The target is a cupredoxin domain-containing protein from Haloferacales.

Target sequence: MVETTTVTMKNSQYSPRNITVDAGSTVTWTNEDSSEHTVTNASDDWKKDVEVGGDESTSHTFTQSGVYDVYCRYHGSADSLSGMSMKIAVGNTSINDPLGGSGGGGGSGGY

Starting minibinder sequence: QINFAKRRNALGARVDVDTDPYDGGLTVLAYVQAKSEAIARRVAERFLARLNRRSGADYYLERFEPLPDNIYRFTFRRRQ

Predicted structure:
Amino acid sequence: MVETTTVTMKNSQYSPRNITVDAGSTVTWTNEDSSEHTVTNASDDWKKDVEVGGDESTSHTFTQSGVYDVYCRYHGSADSLSGMSMKIAVGNTSINDPLGGSGGGGGSGGY
Amino acid sequence: QINFAKRRNALGARVDVDTDPYDGGLTVLAYVQAKSEAIARRVAERFLARLNRRSGADYYLERFEPLPDNIYRFTFRRRQ
């Protein structure tokens, strides 16, 4: 688990893949790849679906405690959080099933 | 509210993107921090072209709003 509010999108991966933030925090995603990625909710407790081009960013403020799942529609899957996906623990919650360190879907092997 | 990444694009600008997740992609907001309105509009033109190419839709610039601190808000709306 990494306590941070900044996430990079590079090599078709979110880095860090598992983060924790205080309630009320604004998380910012920055795309360092040339290809487009999305920041899209993979859990029903929030709603976001934003396409982010190279060198662009998007942000979201998490006000309620919980674990929020995120994926890229191009390189990940919401169903199993496979590929380009991440988890965000907000408040005093914990990630029971943290994702592995390599979840890129766009040609990256592994998980 | 608006958090720009540290990274600047090829035109030296920072771009933060937002949408309304409940409107089915009707509205896309681009916040551009740039040295001038002219640079911001060039960035927005490139953004709009990419948005339309990727989505297959026909977005257009609905509203332009200069904000403090050399930030410019571009509201793009999808034609029905």

All structures and binding effects here are computed predictions, with no experimental measurement behind them.

## Trial 1: positions 4 and 21

Two binder loops change: F to D at position 4 and P to Y at position 21. F4 grazes the target's S57, and P21 rests against its K47. Should these swaps go into an affinity-maturation round?

Result: No, they are predicted to undermine binding severely. No reliable bound arrangement emerges. A new charge or the loss of proline's rigidity could be responsible, but the swaps cannot be judged separately.

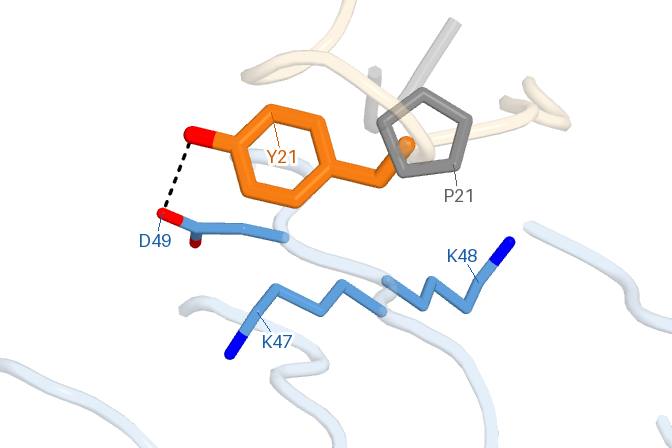
P to Y at position 21 near target K47, K48 and D49, with the old side chain gray, the new one orange and target residues blue. These views use one predicted model apiece and draw its polar contacts as dashes; only those that persist from model to model count as bonds in the text.

## Trial 2: positions 19 and 24

The swaps are T to V at position 19 and G to D at position 24. T19, in the binder's first strand, touches target V50 and hydrogen-bonds to the backbone of target D49; G24 is in a loop with no lasting target contact. Does the pair make the binder stickier?

Result: Yes, it is predicted to be stickier, and both swaps are kept. V19 loses the hydrogen bond but still meets V50, while D24 makes no contact. Valine suits a strand and a nonpolar neighbour, though either swap could supply the gain.

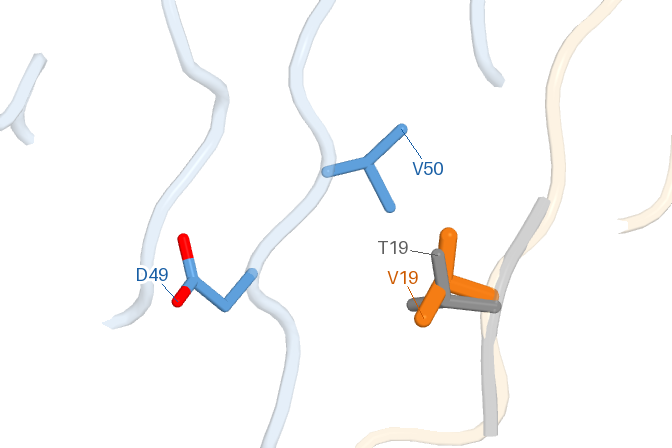
T to V at position 19, beside target D49 and V50.

## Trial 3: positions 29, 30 and 73

The binder's second and fourth strands receive L to F at position 29, A to L at position 30 and R to L at position 73. None of the old residues holds onto the target. What would you expect this to do to binding?

Result: Probably strengthen it, the prediction says, and all three carry forward. The new residues make no steady contact either, but binder D18 gains a salt bridge with target K48. Together they may adjust the fold that presents the first strand.

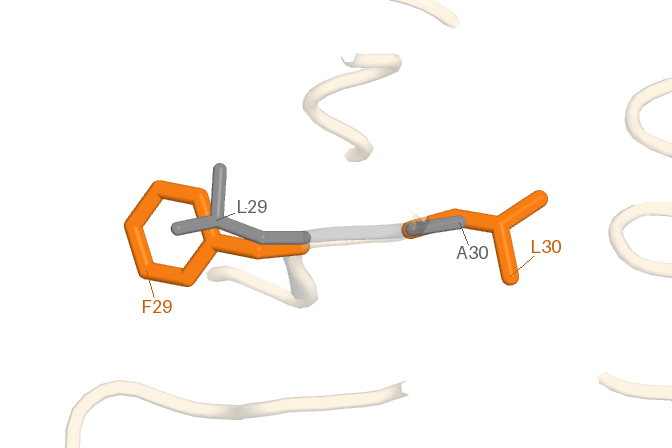
L to F at position 29 and A to L at position 30, with no target residue close enough to draw.

## Trial 4: position 54

The swap is R to Y at position 54, in the binder's first helix. R54 lies against target E36 and forms salt bridges with it and E51. Does the variant gain or lose affinity relative to the best design so far?

Result: It loses a great deal of predicted affinity and has no dependable docking position. Neutral tyrosine cannot form salt bridges, which likely matters beside two glutamates.

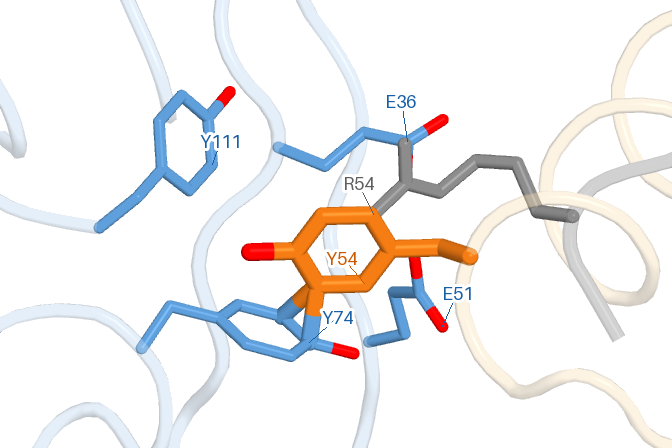
R to Y at position 54, with target E36, E51, Y74 and Y111.

## Trial 5: position 54

Now take R to E at position 54, replacing the same helix partner of target E36 and E51. Does this swap belong in a maturation round?

Result: No, predicted binding falls sharply, again without a trustworthy complex. Glutamate would face like charges. Both replacements remove the positive charge, suggesting that this acidic patch needs one.

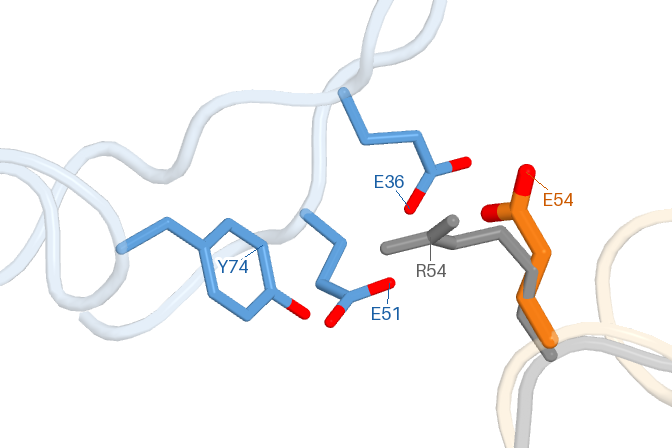
R to E at position 54, overlaid on the earlier pose near target E36, E51 and Y74.

## Trial 6: positions 7 and 15

Here the swaps are R to Y at position 7 and V to N at position 15. The binder's loop residue R7 touches target T30 and forms salt bridges with E32 and D55. Its strand residue V15 contacts target E56 and pairs backbones with S57. Is this variant stickier?

Result: No, it is predicted to be far less sticky, and its placement is uncertain. Tyrosine removes a charge and asparagine favors strands less than valine, so either could hurt.

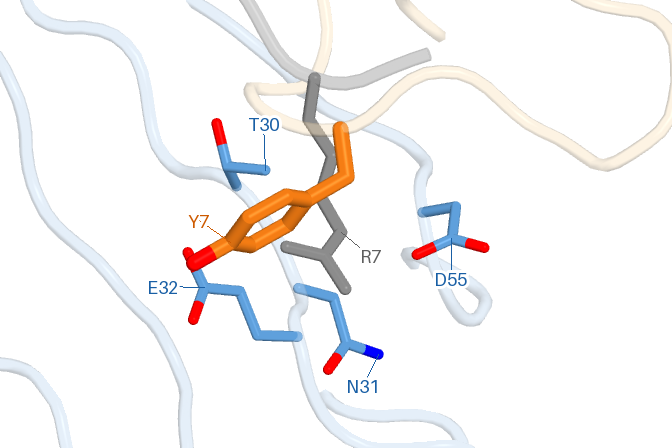
R to Y at position 7, overlaid on the earlier pose near target T30, N31, E32 and D55.

## Trial 7: position 22

Consider Y to E at position 22, where the binder's loop tyrosine leans on target K47. What might happen to binding strength?

Result: It is predicted to weaken. E22 finds no lasting partner, and binder D16 loses contact with target T58. Although glutamate could attract lysine, a ring against lysine's hydrocarbon stem seems more useful here.

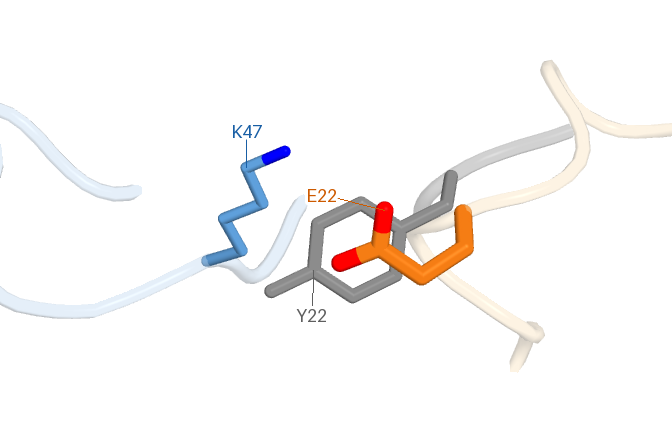
Y to E at position 22, beside target K47.

## Trial 8: position 47

The swap F to Y at position 47 adds a hydroxyl to a binder helix residue that sits against target E56. Is affinity gained or lost?

Result: Predicted affinity is lost. Y47 keeps that contact and hydrogen-bonds to the backbone of target E51, while binder A5 and R54 also gain contacts. However, binder N3 lets go of target T26 and S59, and R7 fits less closely against target D55. The hydroxyl may shift the binder at a net cost.

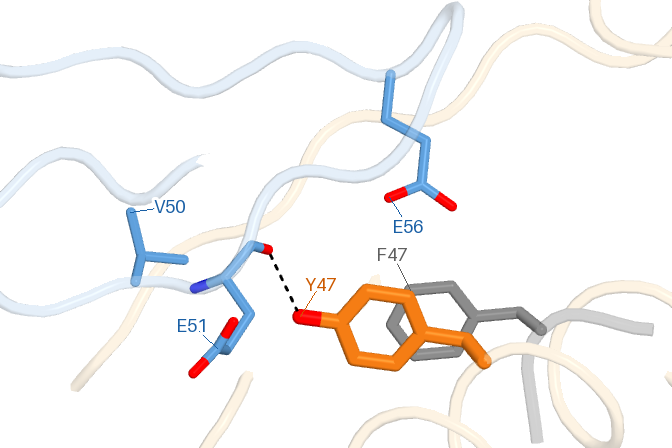
F to Y at position 47, with target V50, E51 and E56.

## Trial 9: position 1

At the binder's tip, Q to N at position 1 shortens a residue that only brushes target T26, S59 and T61. Should it go into a maturation round?

Result: It is optional, since predicted binding is about the same; Q1 stays. N1 makes no persistent contact, and binder R50 settles against target E36. The tip probably contributes little.

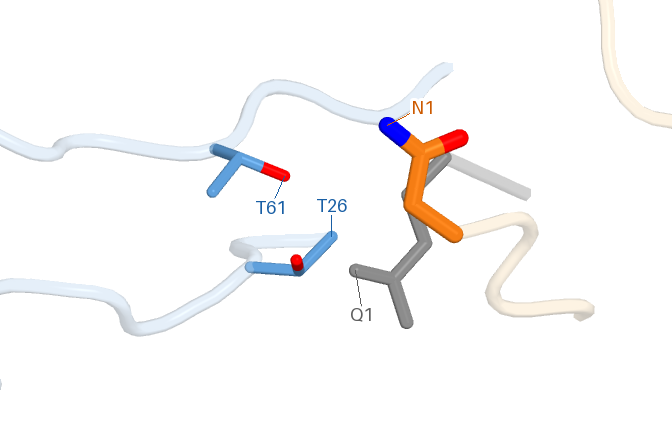
Q to N at position 1, near target T26 and T61.

## Trial 10: positions 1, 5 and 21

Three loop swaps come together: Q to D at position 1, A to G at position 5 and P to G at position 21. Q1 skims the target, A5 touches target T30, and P21 meets target K47. Do they make the binder stickier?

Result: No, much less sticky in the prediction. D1 is unengaged, G5 trades T30 for a backbone hydrogen bond to target S57, and G21 hardly reaches K47. Binder V17 also loses target E56. The glycines may loosen the loops, though no swap is isolated.

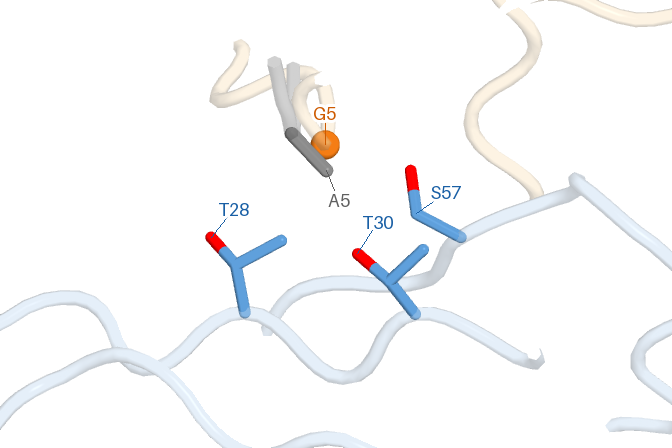
A to G at position 5, with target T28, T30 and S57.

## Trial 11: positions 3 and 8

Try N to T at position 3 with R to Y at position 8, both in loop. Binder N3 touches target T26 and makes backbone hydrogen bonds with T28 and S59; binder R8 lightly contacts target D55. How would you expect binding to respond?

Result: It is predicted to weaken greatly, leaving no convincing bound position. Disturbing N3's bonds or removing a positive charge near D55 might explain this.

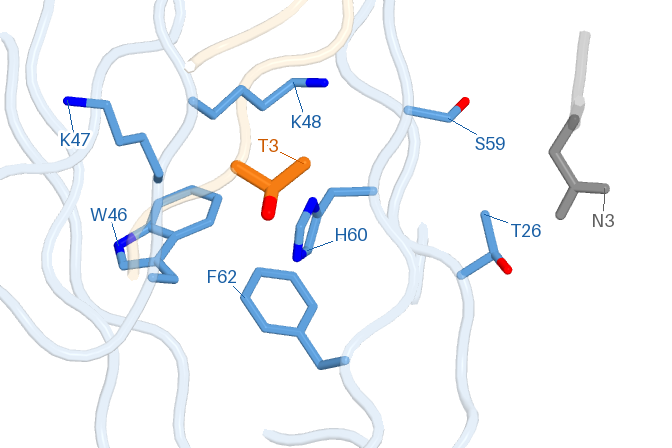
N to T at position 3, overlaid on the earlier pose near target residues including T26, S59 and H60.

## Trial 12: positions 3, 15 and 18

This trial combines N to T at position 3, V to A at position 15 and D to F at position 18. Binder N3 contacts target T26, T28 and S59, V15 contacts target E56 and S57, and D18 pairs with target K48. Does affinity rise or fall?

Result: Predicted affinity falls steeply. T3 retains only the T28 bond, A15 keeps the backbone pairing but loses E56, and F18 exchanges the salt bridge for contact with S59. These losses apparently outweigh new contacts by binder D16 and R54.

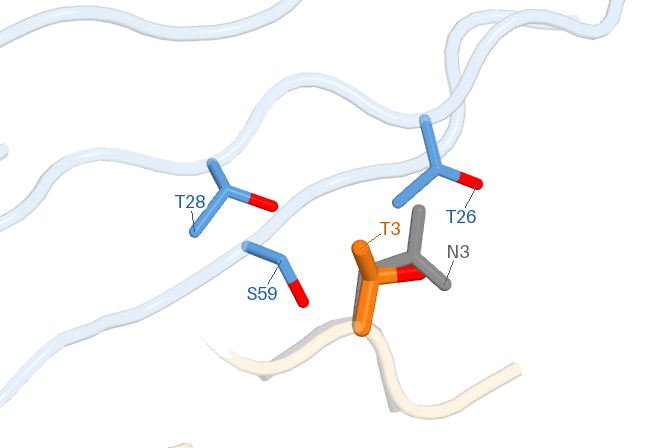
N to T at position 3, with target T26, T28 and S59.

## Trial 13: position 7

The single swap R to M at position 7 replaces the binder residue that spans target T30, E32 and D55. Is it worth taking into maturation?

Result: No, it is predicted to damage binding badly. M7 touches only E32, and both salt bridges vanish. Methionine is long but neutral, so charge likely matters, consistent with trial 6.

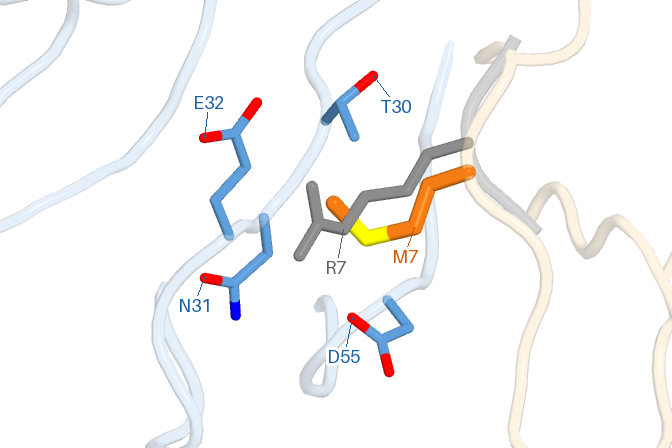
R to M at position 7, with target T30, N31, E32 and D55.

## Trial 14: position 18

In the binder's first strand, D to T at position 18 replaces the salt-bridge partner of target K48. Does the binder become stickier?

Result: No, it is computed to be far less sticky. T18 has no regular contact, and binder V17 slips off target E56. Threonine suits strands, but the charge pair seems more valuable, as trial 12 also allows.

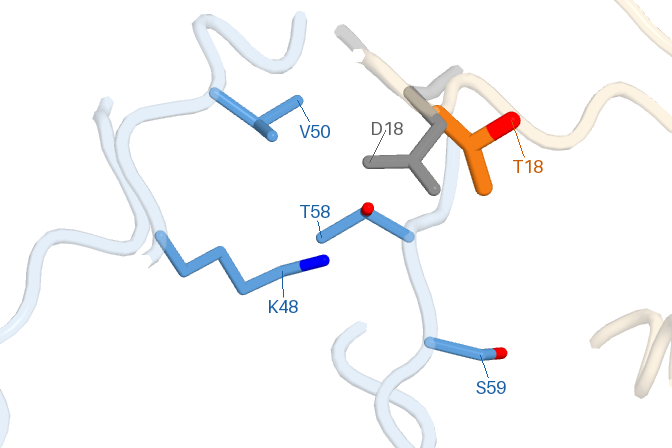
D to T at position 18, with target K48, V50, T58 and S59.

## Trial 15: position 31

The swap Y to R at position 31 changes a residue in the binder's second strand that has no sustained target contact. What effect on binding would you expect?

Result: Probably stronger binding, by prediction, so the swap is kept. R31 makes no steady contact either, and binder D16 loses its contacts with target S57 and T58. The contacts do not explain the gain.

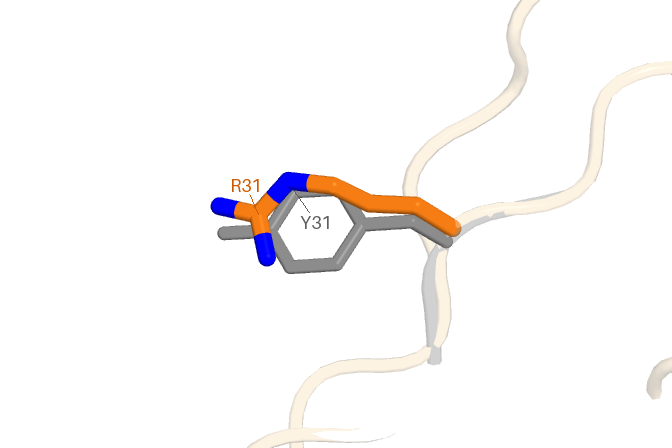
Y to R at position 31, with no target residue close enough to draw.

## Trial 16: position 19

The swap V to T at position 19 restores the binder's original strand residue where valine touches target V50. Is affinity gained or lost against the best design so far?

Result: Neither, as predicted affinity is about unchanged, and V19 stays. T19 keeps V50 and regains the hydrogen bond to target D49's backbone. Both residues appear to fit, so trial 2's gain may owe more to binder D24.

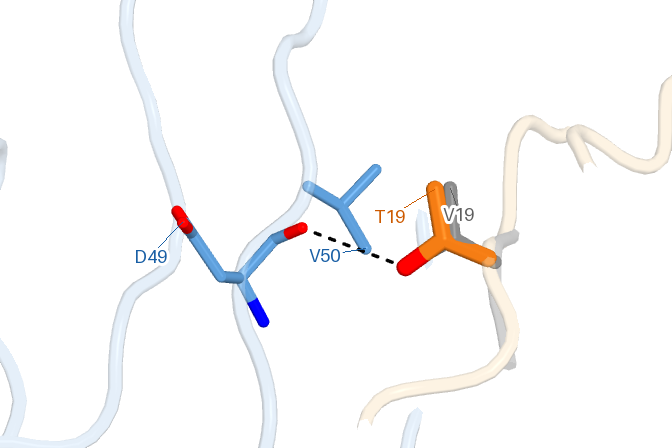
V to T at position 19, beside target D49 and V50.

## What the target wants

The best design overall comes from trial 15 and carries V19, D24, F29, L30, R31 and L73. It is predicted to bind far better than the start, with a confidently modelled interface.

Final sequence: QINFAKRRNALGARVDVDVDPYDDGLTVFLRVQAKSEAIARRVAERFLARLNRRSGADYYLERFEPLPDNIYLFTFRRRQ

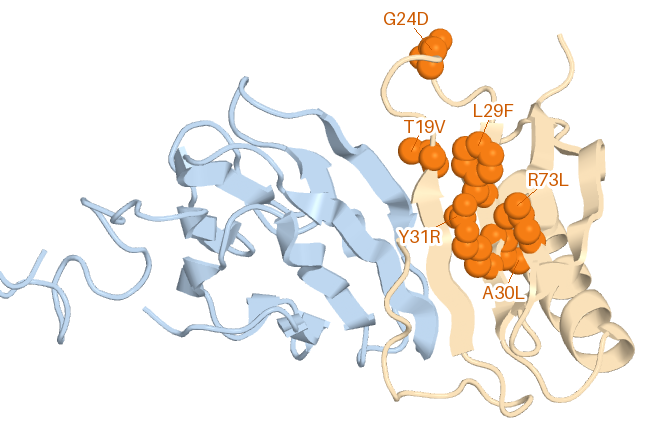
The whole final complex, with the target pale blue, the binder pale orange and side chains that differ from the start as orange spheres.

The predictions favor a binder strand whose V15 and V17 pair backbones with target S57, surrounded by complementary charges. Binder position 7 wants a positive side chain for target E32 and D55, position 54 a positive one for target E36 and E51, and position 18 an acidic one for target K48. Binder R50 also bridges to target E36 and E56, though it is never varied.

They also favor F over Y at binder position 47, against target E56, and Y over E at position 22, against target K47. Position 19 accepts V or T beside target V50. Binder N3, A5 and P21 look worth retaining, although they change only in combinations.

Avoid removing the charge pairs or assuming that an extra hydrogen bond helps. The predicted gains come mostly with swaps outside direct contact, which leave the charged anchors in place.